# Shaping an antibody against a Rhodococcus YbaB/EbfC protein

The surface covered by this binder spans a loop, the strands on either side of it and one face of a nearby helix. It belongs to a YbaB/EbfC DNA-binding family protein from Rhodococcus, and the binder is an antibody Fv with a heavy and a light chain.

Target sequence: MSASDQRVTEIVESVRTRLGALQDCVAALGVVSGTATSPDGLVRAEVDGNGALTGLWLAEALRGHHTRDVTASILATAHEAARVAAAERARLLGELRGALG

Starting design: VH: EVQLQESGPSLVKPSQTLSLTCSVTGDSVTRLLLSWIRKFPGNKLEYMGYIDRFGSTYYHPSLKSRISITRDTSKNQHYLQLSSVTTEDTATYYCANRGFQYWGEGTLVTVSA VL: DIVLTQSPATLSVTPGDSVSLSCRASQSVSSFLHWYQQKSHESPRLLIKYADELESGIPSRFSGSGSGTDFTLSINSVETEDFGMYFCQQLLQYPATFGGGTKLEIK

All structures and binding outcomes described here are computed, not measured. Binder residues are marked heavy or light and numbered sequentially along each chain, not by an antibody scheme. Each mutant is made from and compared with the reference, the best design up to that point.

## 1. Heavy S56D

Q: How does heavy S56D affect the thermodynamic favourability of binding?

A: It is predicted to be about the same. The serine, in CDR-H2, only grazes target T35, whereas aspartate hydrogen-bonds to it and forms a salt bridge with target R44. The cost of stripping water from the charged groups may cancel the gain. The starting design remains the reference.

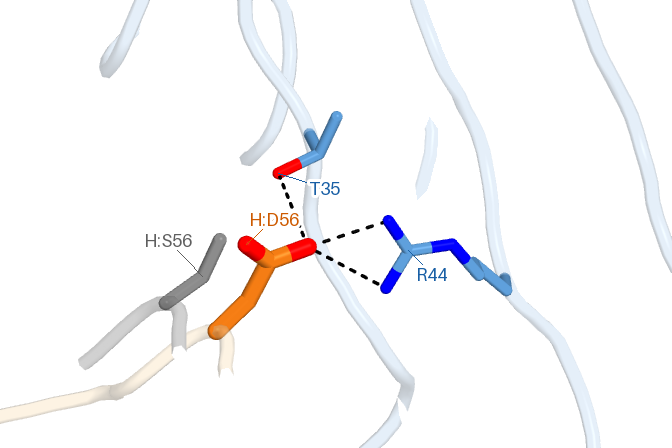
Heavy S56D with target T35 and R44, showing the old side chain in gray, the new one in orange and target residues in blue. These views use one predicted model apiece and draw its polar contacts as dashes; a bond that most other predictions lack is treated as absent in the text.

## 2. Light Y94K

Q: Would light Y94K tighten or loosen the grip on the target?

A: Loosen it, by prediction. This CDR-L3 tyrosine lies against target T37, S38 and P39 and hydrogen-bonds to the T37 backbone. The mutant cannot be placed reliably on the target, perhaps because a flexible, charged lysine is a poor substitute for a flat ring. Tyrosine stays.

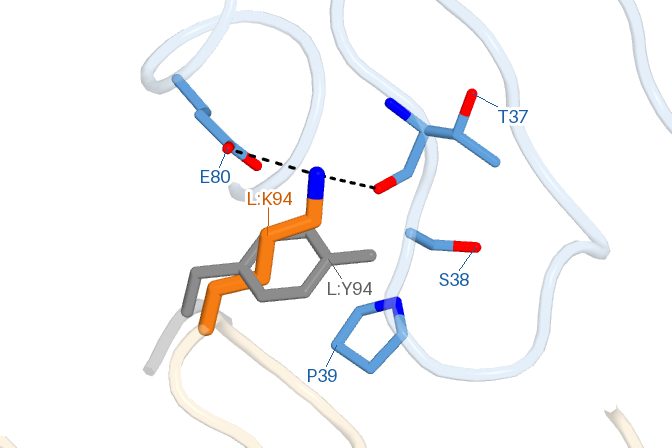
Light Y94K with target T37, S38, P39 and E80.

## 3. Light Y50F

Q: Which direction does binding move with light Y50F?

A: Sharply downward, as computed. The CDR-L2 tyrosine rests against target D40 and H65 and hydrogen-bonds to D40. Phenylalanine lacks only the hydroxyl, yet no dependable bound arrangement emerges, which suggests that the hydrogen bond matters greatly. The replacement is discarded.

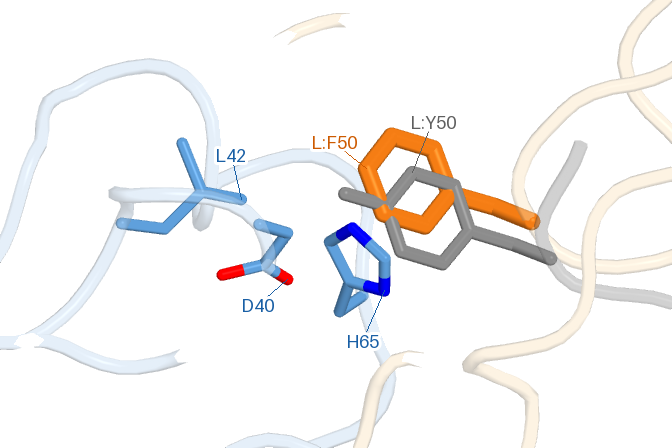
Light Y50F with target D40, L42 and H65.

## 4. Heavy R98S

Q: Would you expect heavy R98S to help this binder engage the target?

A: Yes, it is predicted to help. The CDR-H3 arginine presses on target G41, while serine just brushes target P39, D40 and G41. Elsewhere, heavy R53 gains contact with target W57. A small, neutral side chain may be easier to accommodate beside this loop than a long, charged one. This mutant becomes the reference.

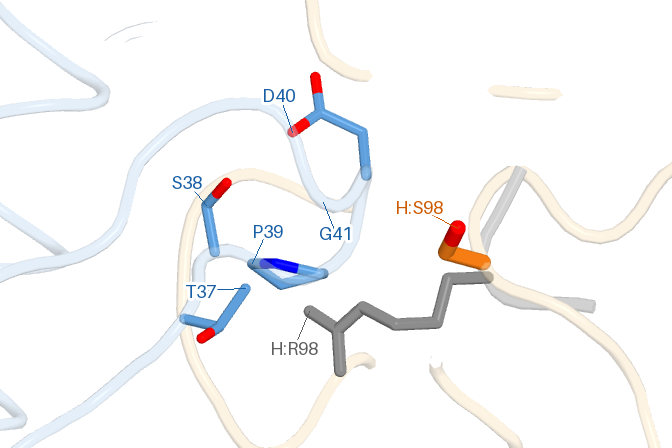
Heavy R98S with target T37 through G41.

## 5. Light F32Y

Q: What does light F32Y do to the thermodynamic favourability of binding?

A: The computed favourability goes up. In CDR-L1, both rings lie against D69 and S73 of the target helix, but tyrosine adds a hydrogen bond to the D69 backbone. The backbone of light S31 also gains a hydrogen bond to target D69, and heavy S98 settles against target D40, while heavy R53 leaves target W57. The hydroxyl plausibly anchors a ring that already fits. The replacement joins heavy R98S in the reference.

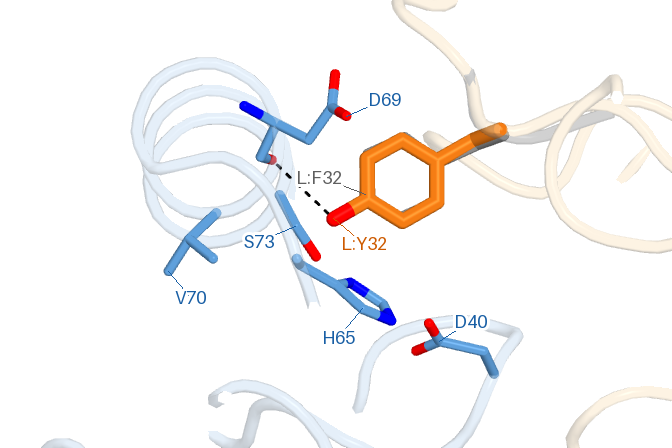
Light F32Y with target D40, H65, D69, V70 and S73.

## 6. Heavy D52Q

Q: Would heavy D52Q tighten or loosen the hold on the target?

A: It is expected to loosen it greatly. The CDR-H2 aspartate hydrogen-bonds to target T37, and with glutamine the binder's placement becomes uncertain. Extra length could spoil the bond's geometry, and the lost charge could matter near target R44. Aspartate is retained.

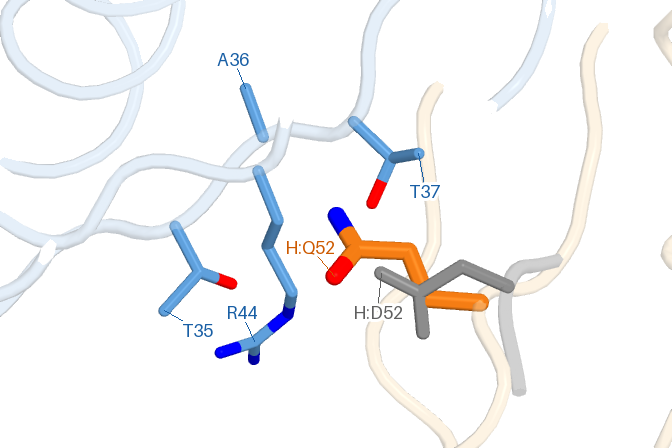
Heavy D52Q, laid onto the earlier design's pose, with target T35, A36, T37 and R44.

## 7. Heavy Y58A

Q: Which way does binding move with heavy Y58A?

A: Hardly anywhere; the prediction stays about flat. Both side chains at this CDR-H2 position only skim target E80, so the ring seems to contribute little. Light Y94 loses its packing against target T37 and its hydrogen bonds to the target T37 and S38 backbone, and the contacts do not explain why that is tolerated. The reference is unchanged.

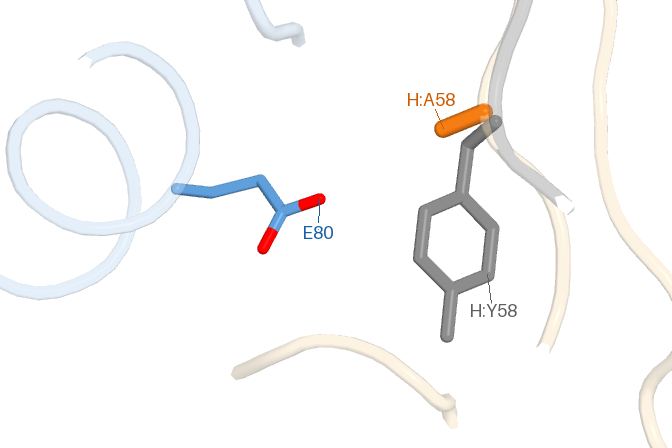
Heavy Y58A with target E80.

## 8. Light Y50S

Q: Should light Y50S help the binder engage the target?

A: No, it is predicted to hinder engagement severely. Serine loses the tyrosine's hydrogen bond and packing with target D40 and scarcely reaches target H65. Heavy S98 also loses its packing against D40. New contacts, from light Y32 to target H65 and light L92 to target S73, do not compensate. Taken with light Y50F, this suggests that the site needs both a hydroxyl and a ring to position it. Tyrosine stays.

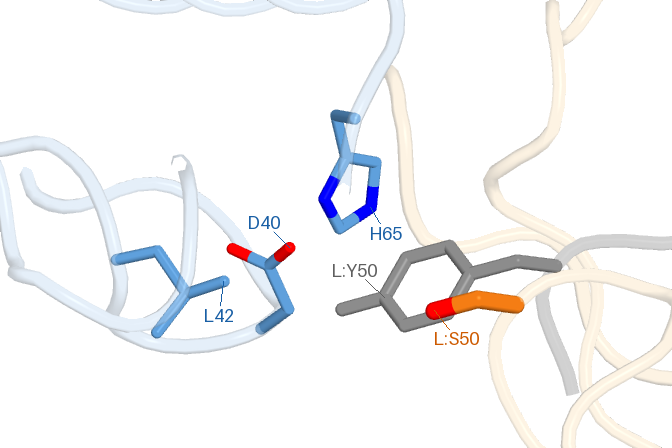
Light Y50S with target D40, L42 and H65.

## 9. Light L91I

Q: How is the favourability of binding affected by light L91I?

A: It is essentially unaffected, as modelled. The CDR-L3 leucine sits against target P39 and D40. Isoleucine meets them only lightly, and light A96 loses its packing against P39. Keeping a hydrophobic side chain of the same size may be enough despite the looser fit. The reference keeps leucine.

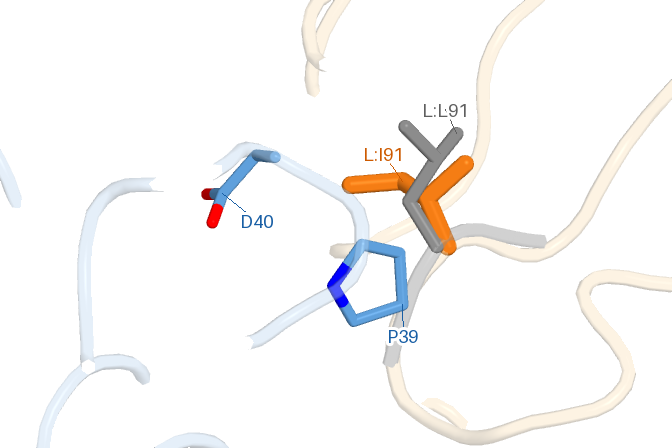
Light L91I with target P39 and D40.

## 10. Heavy S98R

Q: Would heavy S98R tighten or loosen the grip?

A: Loosen it, according to the prediction. Serine rests against target D40, while the restored CDR-H3 arginine contacts target P39, D40 and G41 and hydrogen-bonds to the target S38 backbone. The richer contacts do not account for the decline, but crowding or the cost of burying a charge would fit both this mutant and mutant 4. Serine is retained.

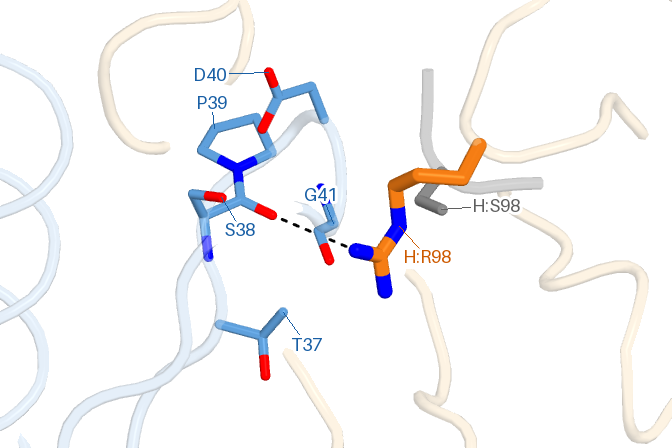
Heavy S98R with target T37 through G41.

## 11. Heavy R53Q

Q: In which direction does heavy R53Q move binding?

A: Neither; computed binding stays roughly level. At this CDR-H2 position, neither arginine nor glutamine holds a lasting contact with the target, which probably explains why the charge is dispensable. Heavy S98 loses its packing against target D40 without evident cost. The replacement is not carried forward.

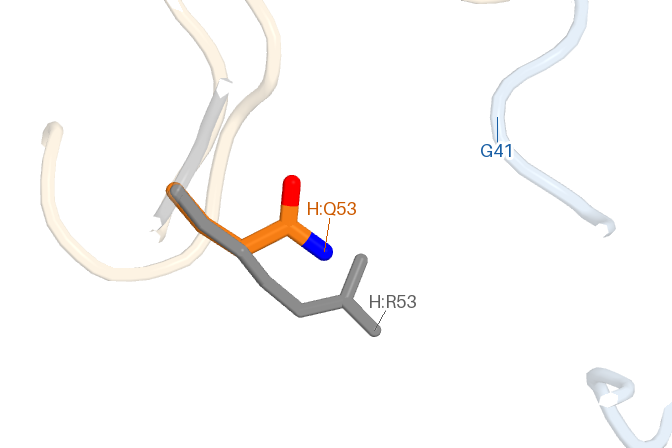
Heavy R53Q with target G41.

## 12. Light Y50E and light L92M

Q: Would you expect light Y50E together with light L92M to help engagement?

A: No, the pair is predicted to hinder it greatly. In the reference, light Y50 meets target D40 and H65, and light L92, in CDR-L3, covers target A72 and A76. The mutant has no trustworthy placement. Glutamate removes the ring and may be repelled by target D40, but its effect cannot be separated from that of methionine. Neither replacement is kept.

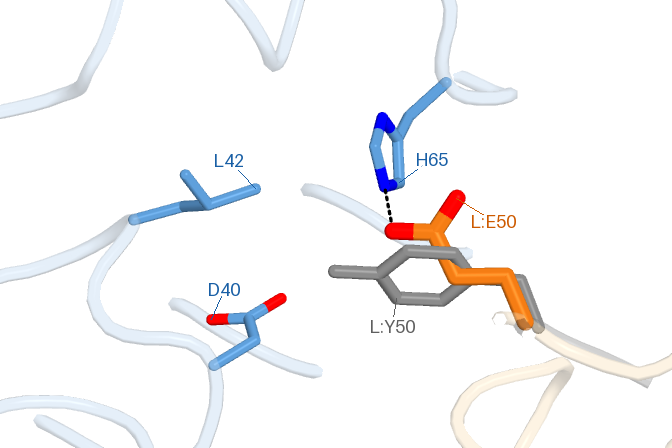
Light Y50E with target D40, L42 and H65.

## 13. Light S30A

Q: How does the thermodynamic favourability of binding respond to light S30A?

A: Little change is predicted. This CDR-L1 serine makes only glancing contact with target R68, D69 and A72, and alanine still brushes the last two. The hydroxyl appears to add little here. The reference stands.

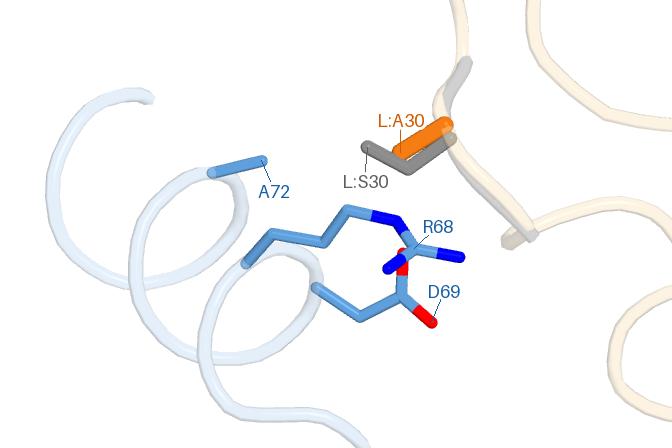
Light S30A with target R68, D69 and A72.

## 14. Light Y32A

Q: Does light Y32A tighten or loosen the grip on the target?

A: The modelled grip becomes much looser. Tyrosine lies against target D69 and S73 and bonds to the D69 backbone, whereas alanine keeps no stable contact. Also lost are the bond from the light S31 backbone to target D69 and the packing of heavy S98 against target D40. The ring thus seems to support other contacts as well as make its own. Tyrosine stays.

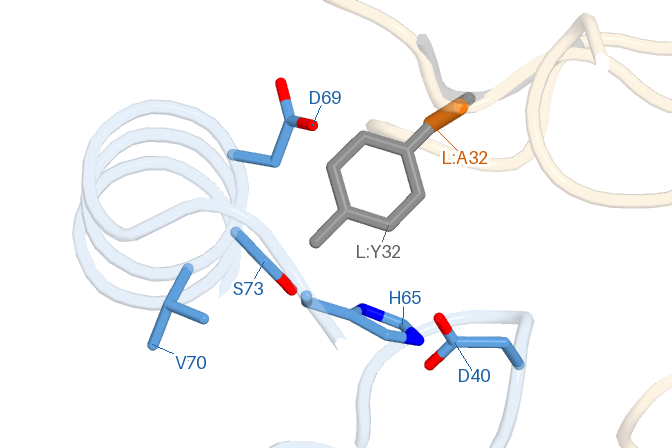
Light Y32A with target D40, H65, D69, V70 and S73.

## 15. Light L92W

Q: Which direction does binding take with light L92W?

A: Steeply downward, by prediction. Leucine fits against the small, nonpolar target A72 and A76, while tryptophan lies against target D69 and A72. Light S31 loses its hydrogen bonding to D69 and heavy S98 its packing against target D40, although light Y32 gains packing and a hydrogen bond with target H65. The bulky ring probably disturbs how CDR-L1 sits on the helix. The replacement is dropped.

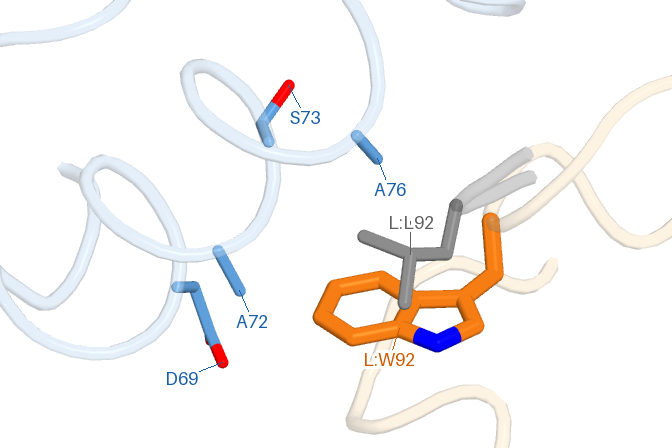
Light L92W with target D69, A72, S73 and A76.

## 16. Light L92P

Q: Is light L92P likely to help the binder engage the target?

A: No, it is expected to be a major hindrance. With proline in place of the leucine that covers target A72 and A76, no reliable complex is obtained. Proline has less reach and restricts the backbone, so it may both forfeit that packing and distort CDR-L3. Leucine remains.

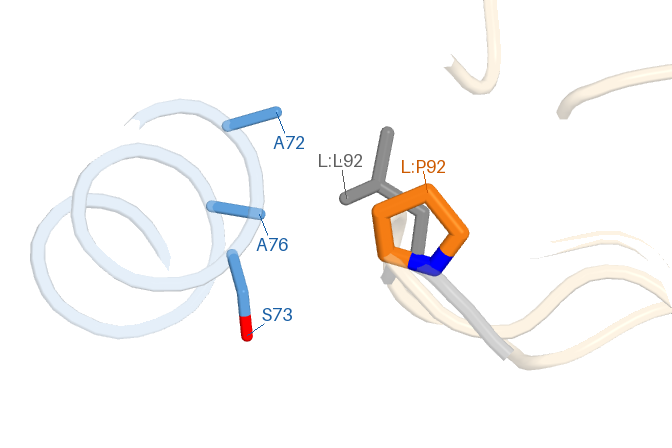
Light L92P with target A72, S73 and A76.

## 17. Heavy R53K and light A96V

Q: How do heavy R53K and light A96V together affect the favourability of binding?

A: It is predicted to go up. Heavy K53, like the arginine before it, has no persistent target contact. Light V96, in CDR-L3, meets target P39 as alanine did, and its larger nonpolar surface may fit the proline ring more snugly. Neither replacement is tested alone, however, so the gain belongs to the pair. Both enter the reference.

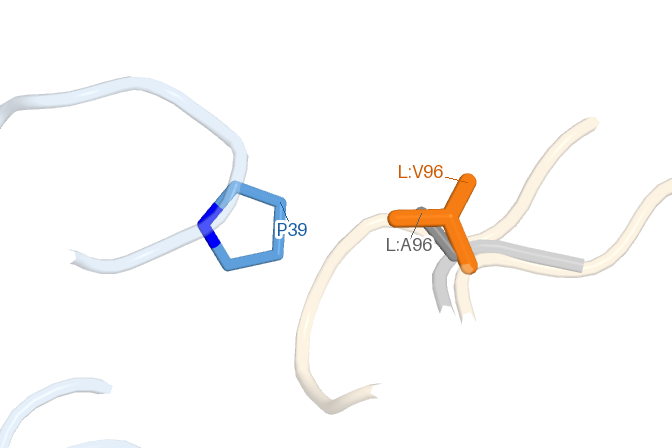
Light A96V with target P39.

## 18. Heavy S56V and heavy G99L

Q: Would heavy S56V with heavy G99L tighten or loosen the grip?

A: Loosen it, as computed. Heavy S56 grazes target T35 and R44, and valine makes fuller contact with T35. At heavy 99, in CDR-H3, glycine and leucine both just skim target D40, but neighbouring heavy S98 loses its packing there. Replacing glycine may alter the loop's shape, though either replacement could be responsible. Both are discarded.

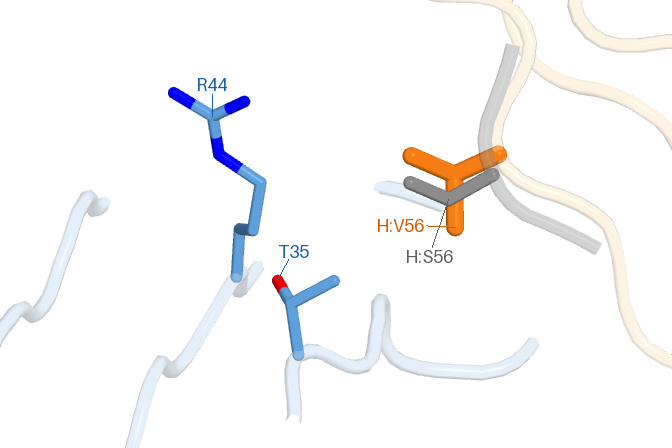
Heavy S56V with target T35 and R44.

## The resulting design

The best design is mutant 17, which carries heavy R53K, heavy R98S, light F32Y and light A96V. It is predicted to bind far better than the starting design, and its interface is modelled with confidence.

Final design: VH: EVQLQESGPSLVKPSQTLSLTCSVTGDSVTRLLLSWIRKFPGNKLEYMGYIDKFGSTYYHPSLKSRISITRDTSKNQHYLQLSSVTTEDTATYYCANSGFQYWGEGTLVTVSA VL: DIVLTQSPATLSVTPGDSVSLSCRASQSVSSYLHWYQQKSHESPRLLIKYADELESGIPSRFSGSGSGTDFTLSINSVETEDFGMYFCQQLLQYPVTFGGGTKLEIK

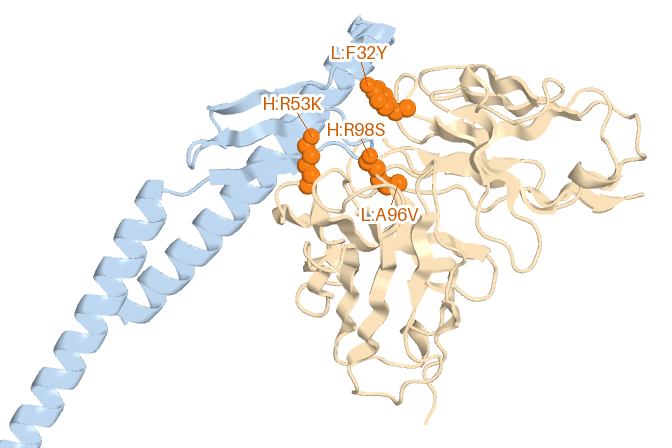
The whole final complex, with the target in pale blue, the binder in pale orange and side chains that differ from the start as orange spheres.

## What this target wants from a binder

Around target P39 and D40, the predictions favour tyrosine at light 50, with both ring and hydroxyl, and nonpolar side chains at light 91 and 96. Beside them, at heavy 98, small serine is preferred to arginine.

On the target helix, they favour tyrosine at light 32, bonding to the target D69 backbone while light S31 also engages that residue. At light 92, a medium-sized aliphatic leucine suits target A72 and A76.

Along the strands, they favour tyrosine over lysine at light 94 and aspartate over glutamine at heavy 52. In the final model that aspartate bonds to target T37 and pairs with target R44. Heavy L33 and Y50 also meet T37, and heavy F54 meets R44, though these positions are untested.

The predictions argue against trimming the tyrosines at light 32 and 50, and against tryptophan or proline at light 92. They tolerate the single replacements tried at light 30 and 91 and at heavy 53, 56 and 58. They also caution against judging by added contacts alone, since a new salt bridge at heavy 56 brings no clear computed gain and the better-connected arginine at heavy 98 brings a loss.